Designing a minibinder against a GNAT family acetyltransferase

The surface covered by this binder was a mostly helical patch, nonpolar in the middle and charged around the rim, on a GNAT family acetyltransferase from Rhodospirillales. All structures and effects described here are predictions from a structural model, and none has been verified by experiment.

Target sequence: MKIIGFRAEHLENLTLQPAQSDMARYMSQSYGTALAQSGNAFTAIKGGRVLGCAGVELIWANRGIAWSLLGKMTGPEMLGIHRRVSEFLNKQSLRRIEMTVDAAHTAGHRWARMLGFQLEGRLQAYTPEGRDCDLYARIKR

Starting binder, 67 residues: MLDFEEDGYRYIKALDKENNKTVYLAVREDDDGEEVEEFFSFDEETGDFEFLDEEEAEEARELIENQ

Modelled complex:
Amino acid sequence: MKIIGFRAEHLENLTLQPAQSDMARYMSQSYGTALAQSGNAFTAIKGGRVLGCAGVELIWANRGIAWSLLGKMTGPEMLGIHRRVSEFLNKQSLRRIEMTVDAAHTAGHRWARMLGFQLEGRLQAYTPEGRDCDLYARIKR
Amino acid sequence: MLDFEEDGYRYIKALDKENNKTVYLAVREDDDGEEVEEFFSFDEETGDFEFLDEEEAEEARELIENQ
Repeated sequence: MKIIGFRAEHLENLTLQPAQSDMARYMSQSYGTALAQSGNAFTAIKGGRVLGCAGVELIWANRGIAWSLLGKMTGPEMLGIHRRVSEFLNKQSLRRIEMTVDAAHTAGHRWARMLGFQLEGRLQAYTPEGRDCDLYARIKR
Repeated sequence: MLDFEEDGYRYIKALDKENNKTVYLAVREDDDGEEVEEFFSFDEETGDFEFLDEEEAEEARELIENQ
């Protein structure tokens, strides 16, 4: 598995895991281009296959929002992703990194906690479809 | 034992039929040349990923050794 800089075209070859499958309706070249402009994102690739993308967008001094889009993968590939995401988050020199997880996405909540995020609260009617999310934060004091 | 190598790790997997999940043992070398073992489970359909605790890891080791 190789880590490369994120580019918008990487989203074209990404088939999302079922829990993120509704994101496909909003994934466009303009969406990918906006994520790529941050310059703080990476793509995991193996044999020409995009496994996933992740990044942190700076909102203001010492506050960022983490995001990830994961494809179908094997257990070993997920362990590799987890380690690379953990390393990436540890290298961020931000006091606060936030992320959101769809309230119904059980695996996402577990993975957020494994990455060192802590639950802060429910975001009601958060998605364009009106679904709830939970807000998590990873604090470096 | 169906081990394979990927990204500096050796992997052995087993199906835990009683709990209906796939468990893995990943083996690598640390900076001192010592083997480090990591036990985890992953569900490819849901994306559910979890490191195994000591009891779960011991059960997973038995599964791997007896397959």

The binder laid its strands across the target's G75, P76, M78, L79, H82 and M114, with the target's K46, R83 and R110 at the edges. Each round mutated the parent sequence, meaning the best binder up to that point.

Round 1. With A26M/F40Y/F49K, predicted binding came out far weaker than for the parent sequence. The binder's F40 had covered target G75 and L79, and its F49 had rested against target M78, L79, H82 and M114. The variant could not be placed reliably. Burying a charged lysine is a plausible cause, though it was not tested alone.

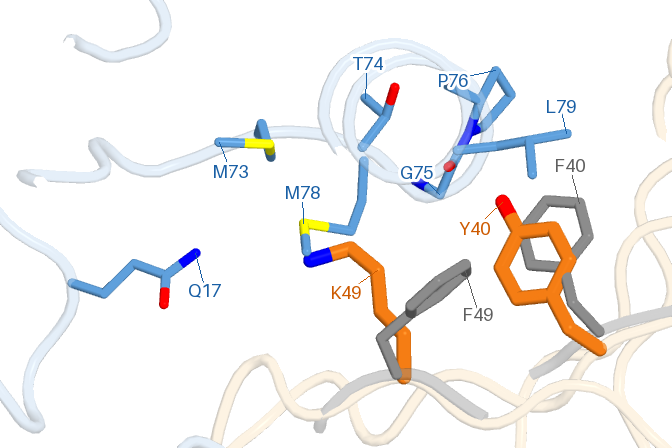
F49K and F40Y overlaid on the parent's pose, with old side chains gray, new ones orange and target residues, including G75, M78 and L79, blue. Only one of the repeated predictions is pictured each time, with dashes for its possible hydrogen bonds; the description keeps to bonds found in a majority of the models.

Round 2. The binder bearing E44D/G47Q/F51L was predicted to stick better, and became the parent sequence. Where glycine had offered no side chain, Q47 reached target Q17, P18 and K72 and hydrogen-bonded to the backbone of target M73. L51 gave up target L79, kept H82 and M114, and made a backbone hydrogen bond to R110. These gains may have outweighed D44's loss of contact with target T74.

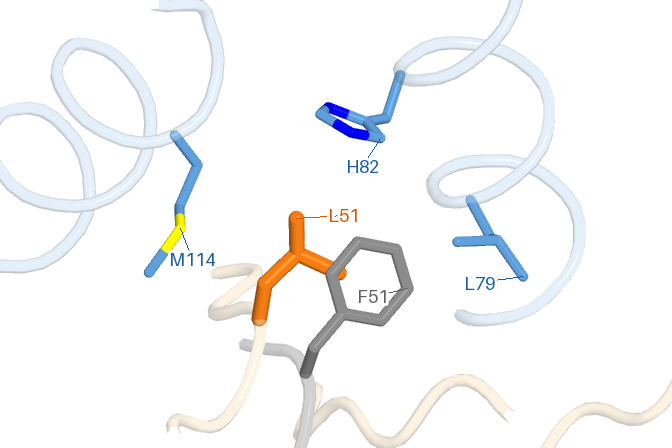
F51L beside target L79, H82 and M114.

Round 3. My guess from the model is that Y24E/F42R/T46V/L51P greatly weakened binding. No dependable pose emerged. Charges replaced the rings that had covered target P76 and M73, T74, G75 and M78, while proline, lacking a backbone NH, may have disrupted the strand near target R110.

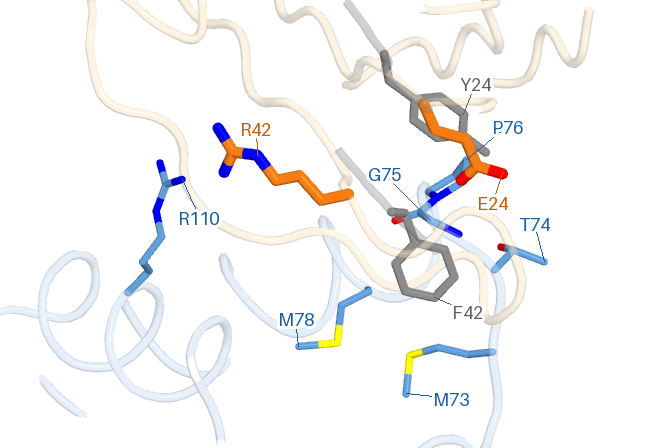
F42R and Y24E overlaid on the parent's pose near target M73, G75, P76 and M78.

Round 4. For Y11N/F49H/L51F, modelled binding deteriorated sharply. N11 lost the tyrosine's hold on target P76 and L79, and H49 kept target M78 and W111 but lost L79 and H82. F51 regained target L79, so the two polar replacements seem the likelier culprits.

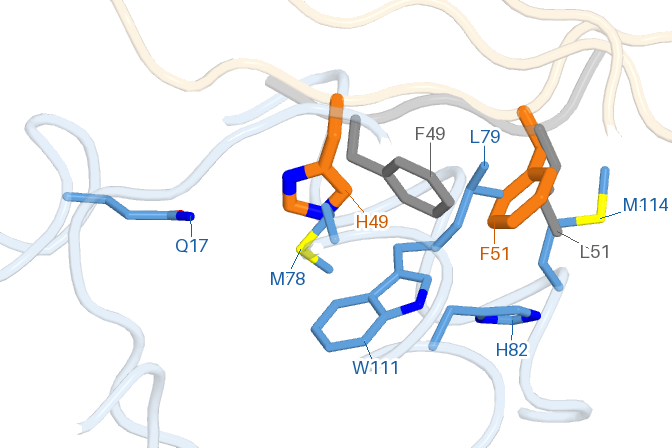
L51F and F49H among target M78, L79, H82, W111 and M114.

Round 5. There was reason to expect that F40W/F42M/E45R made binding much weaker. The larger W40 left target G75 and extended to H82 and M114, and M42 lost target M73. R45, like the glutamate before it, only grazed target P18. The original phenylalanines probably fitted the surface around target G75 better.

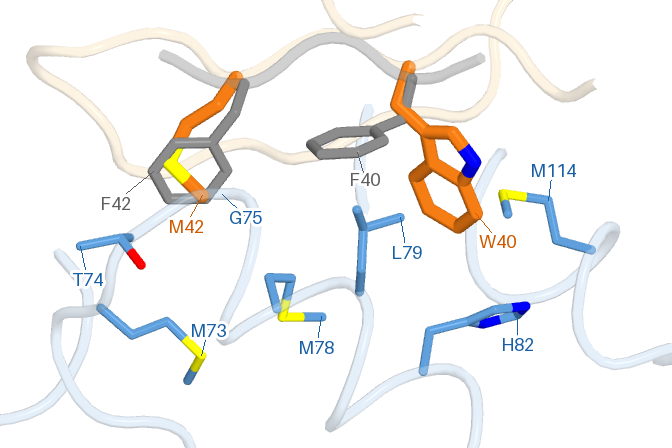
F42M and F40W near target M73, G75, L79 and H82.

Round 6. Carrying F40W/D48N/E56S, the binder was predicted to attach far less firmly. This time W40 stayed on target G75 and L79 and added P76. However, N48 lost a hydrogen bond to target H105, and S56 a salt bridge to target R110. Either the extra bulk or the removal of two acids could have been responsible.

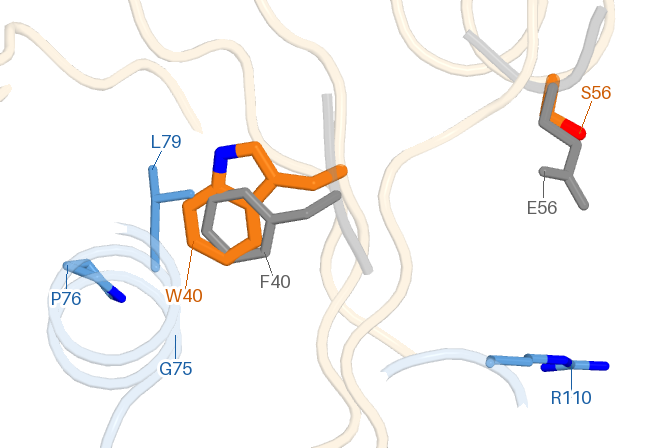
F40W and E56S with target G75, P76, L79 and R110.

Round 7. With Y11W/Q47W/D48Y, computed binding came out far weaker. W11 still covered target P76 and L79. W47 found target L70, M78, A107 and W111 but gave up the hydrogen bond to M73, and Y48 moved from target H105 and A107 to R110. The binder's E50 lost its salt bridge to that arginine, suggesting that bigger rings could not repay the lost polar contacts.

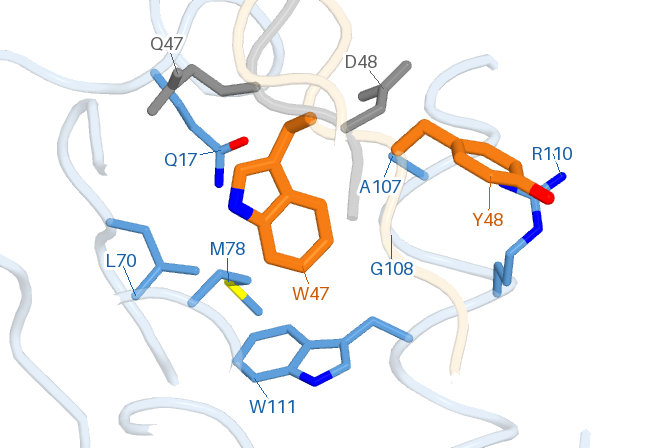
Q47W and D48Y near target Q17, M78, R110 and W111.

Round 8. The binder bearing E38V/D48W/E56Y was expected to stick worse than the parent sequence. W48 lay against target T106, A107 and R110 but lost the hydrogen bond to H105, while Y56 dropped the salt bridge to target R110. Removing three acids may have suited this arginine-bordered site poorly.

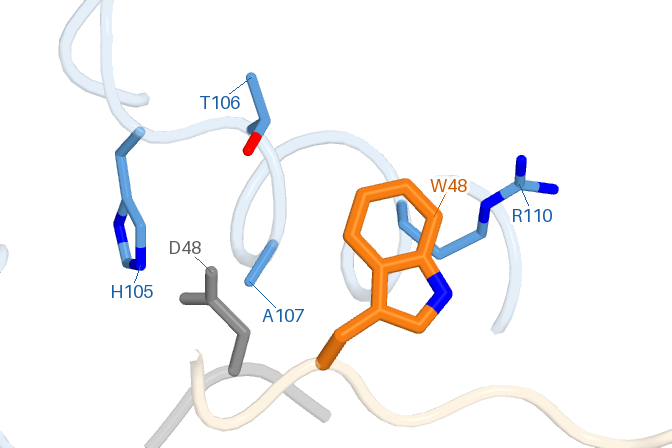
D48W beside target H105, T106, A107 and R110.

Round 9. My guess from the model is that Y11F/I12A/E38T/E56Q strengthened binding, and all four mutations were kept. F11 covered target P76 and L79 as tyrosine had, so the hydroxyl appeared dispensable. A12 made no lasting contact, T38 only brushed target L79, and Q56 lost the salt bridge to target R110, which the binder's D48 picked up. The contacts do not clearly explain the gain.

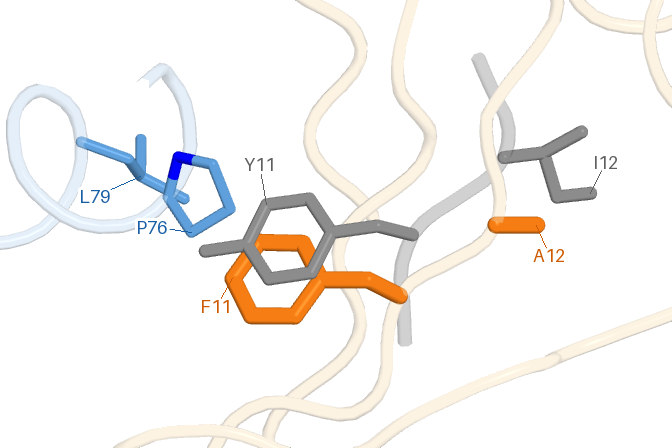
Y11F and I12A with target P76 and L79.

Round 10. For D7V/F40T/D48W, predicted binding deteriorated severely, leaving no trustworthy pose. In the parent, D7 had hydrogen-bonded to the backbone of target M1, F40 had covered target G75 and L79, and D48 had paired with target R110. Threonine was probably too small to replace the ring, and neither valine nor tryptophan supplies an acid's charge.

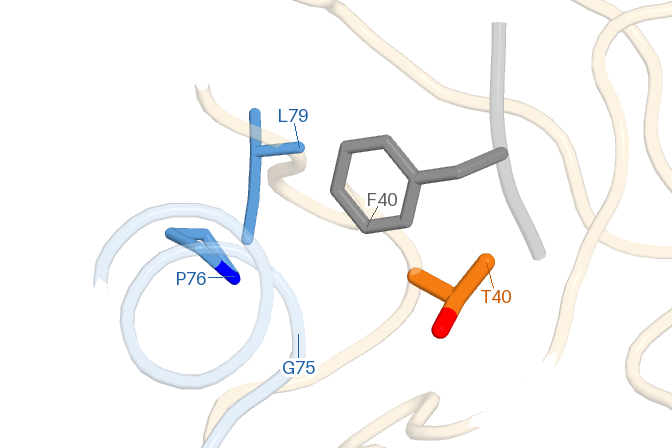
F40T overlaid on the parent's pose beside target G75, P76 and L79.

Round 11. There was reason to expect that E6F/F39L/F49L made binding stronger, and this became the parent sequence. E6 had paired with target K46 but sat near the like-charged E77, whereas F6 lay against both, plus target M1 and P76. The smaller L49 retained target M78, H82 and M114, and L39 stayed off the interface. The binder's D7 also gained salt bridges to target R83 and R84. No single mutation can take the credit.

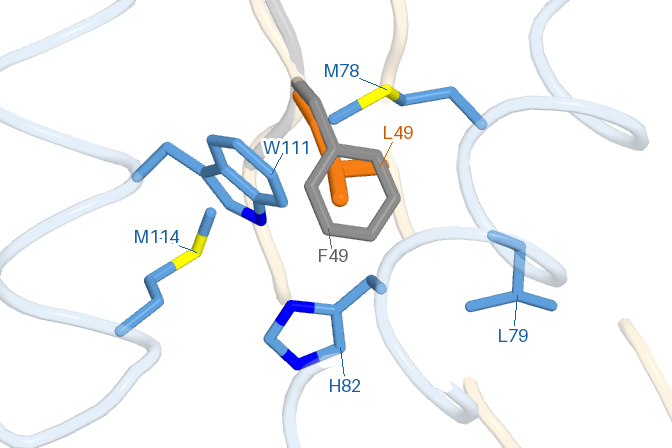
F49L among target M78, L79, H82, W111 and M114.

Round 12. Carrying F6E/A12S/L49M/L51F, the binder was predicted to attach about as firmly, so the parent sequence stayed. E6 traded the ring's packing for its old salt bridge to target K46, while M49 and F51 each added target L79. Either these changes offset one another or each mattered little.

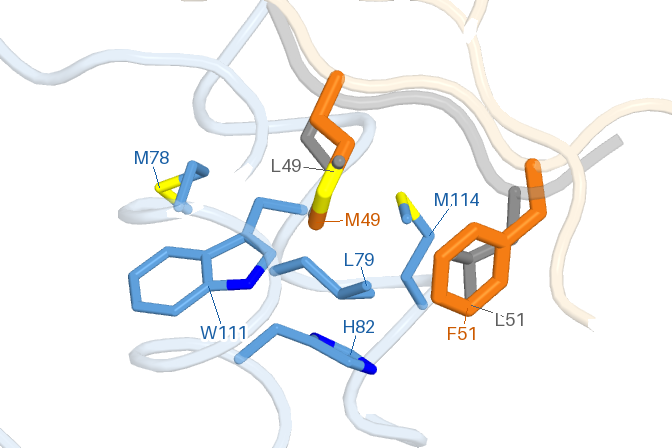
L49M and L51F near target M78, L79, H82 and M114.

Round 13. With F11Y/Q47D/E50Q, modelled binding came out far weaker. The binder shifted: D47 paired with target R84 instead of bonding to M73, Q50 lost the salt bridge to target R110, and Y11 left target P76 and hydrogen-bonded to the backbone of G75. Earlier parents had carried Y11, which casts more suspicion on the other two mutations.

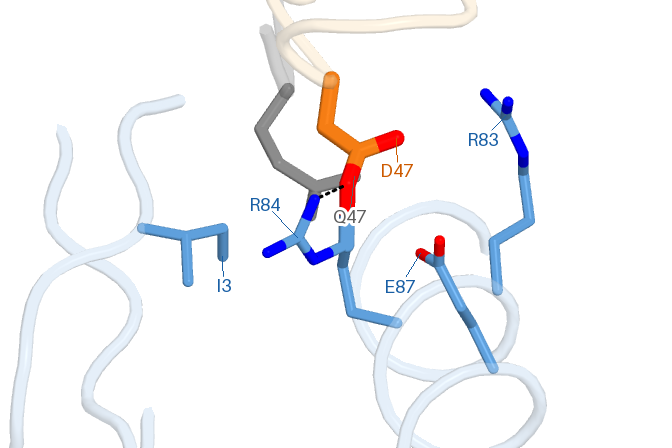
Q47D near target R83, R84 and E87, with the old binder overlaid on the new pose.

Round 14. The binder bearing D7N/L49A/L51N was expected to stick far worse, and its placement was uncertain. N7 lacked the charge that had paired with target R83 and R84. Swapping the two leucines for a tiny residue and a polar one presumably uncovered target H82 and M114.

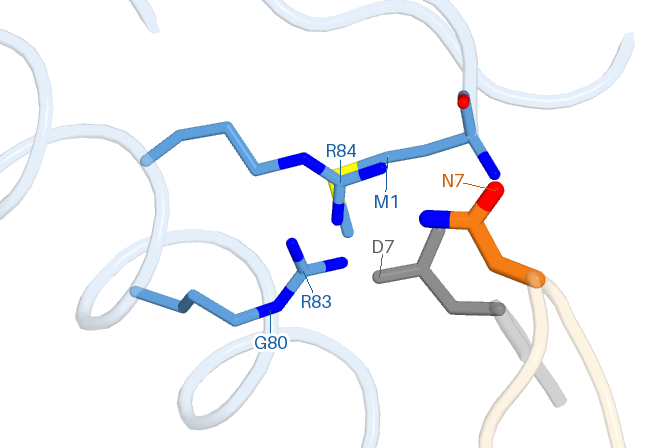
D7N overlaid on the parent's pose near target M1, R83 and R84.

Round 15. My guess from the model is that F6I/E50K/L51M weakened binding. I6 kept target P76 and E77 but lost M1 and K46, while M51 preserved the leucine's contacts. K50 put a positive charge beside target R110, probably turning attraction into repulsion.

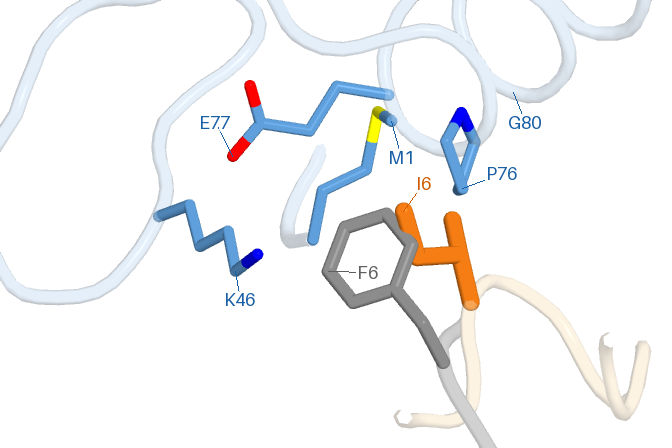
F6I beside target M1, K46, P76 and E77.

Round 16. For L2N/E5N/F6E/L49M, predicted binding persisted essentially unchanged, and the parent sequence was retained. N2 and N5 lay off the interface, E6 again paired with target K46, and M49 touched the same residues as leucine. This suggests that the ring at binder position 6 was not essential.

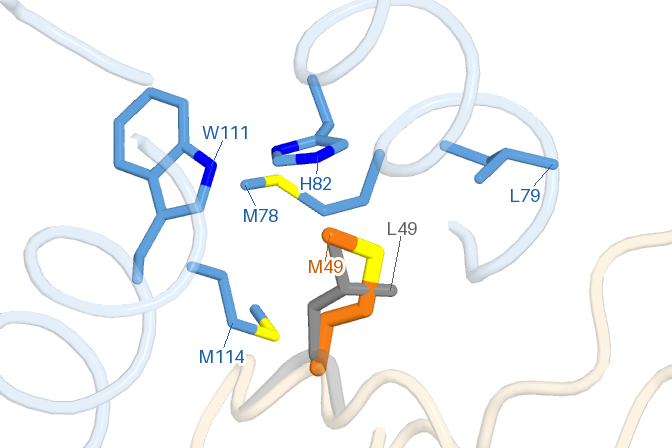
L49M among target M78, H82 and M114.

Round 17. There was reason to expect that D3T/F6Y/L49F/E59A made binding much weaker. The binder changed position, taking Y6 to target M78 and F49 to target L79, G80 and R83. Binder positions 3 and 59 had no stable contact before or after. Earlier parents had accommodated F49, and the contacts leave the cause of the shift unclear.

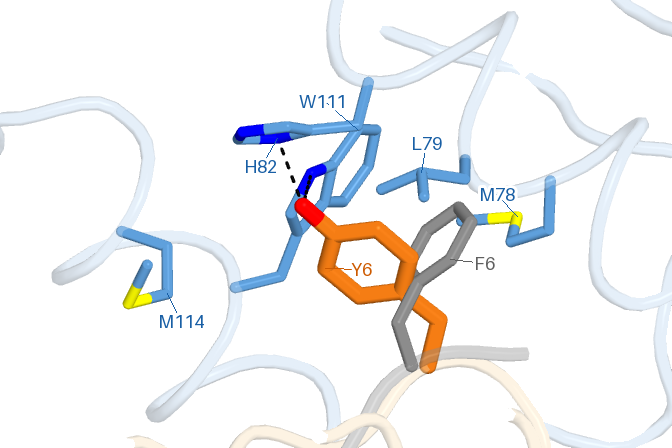
F6Y near target M78, L79 and H82, with the old binder overlaid on the new pose.

Round 18. Carrying D7S/Y24E/L51T, the binder was predicted to attach far less firmly, with no reliable pose. S7 removed the charge facing target R83 and R84, E24 put an acid where a ring had covered target G75 and P76, and T51 offered less nonpolar surface to target H82 and M114. Any of these could have contributed.

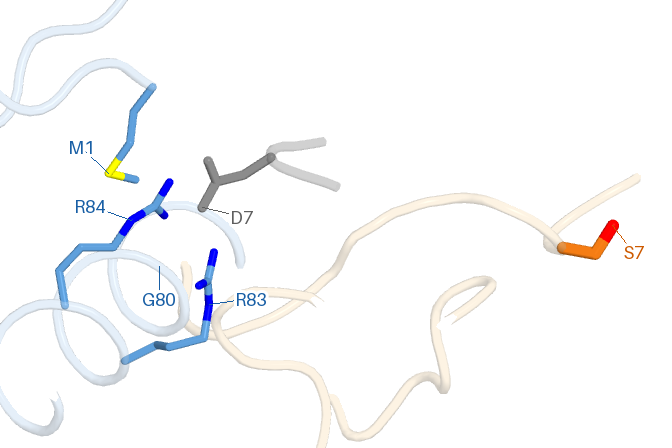
D7S overlaid on the parent's pose near target M1, R83 and R84.

The best design came from round 11 and was predicted to bind far better than the start, with a confidently modelled interface. It carried E6F/Y11F/I12A/E38T/F39L/E44D/G47Q/F49L/F51L/E56Q.

Final sequence: MLDFEFDGYRFAKALDKENNKTVYLAVREDDDGEEVETLFSFDDETQDLELLDEEQAEEARELIENQ

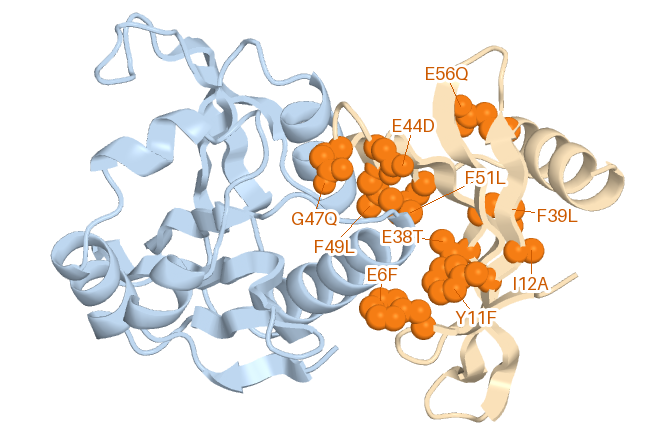
The final complex, with the target pale blue, the binder pale orange and side chains that differ from the start as orange spheres.

The predictions favored a nonpolar center: aromatic rings at binder positions 4, 9, 11, 24, 40 and 42 over target G75, P76, M78 and L79, and leucines at binder positions 49 and 51 against target H82 and M114. Methionine also appeared acceptable at 49. Around the rim, they favored the binder's Q47 reaching the backbone of target M73, its D7 facing target R83 and R84, and its D48 and E50 facing target R110. Binder position 6 accommodated phenylalanine or glutamate.

Because mutations always came in groups, what to avoid remains an inference. The predictions disfavored charged or small polar residues in the center, tryptophan at binder positions 40, 47 and 48, and positive charge beside target R110.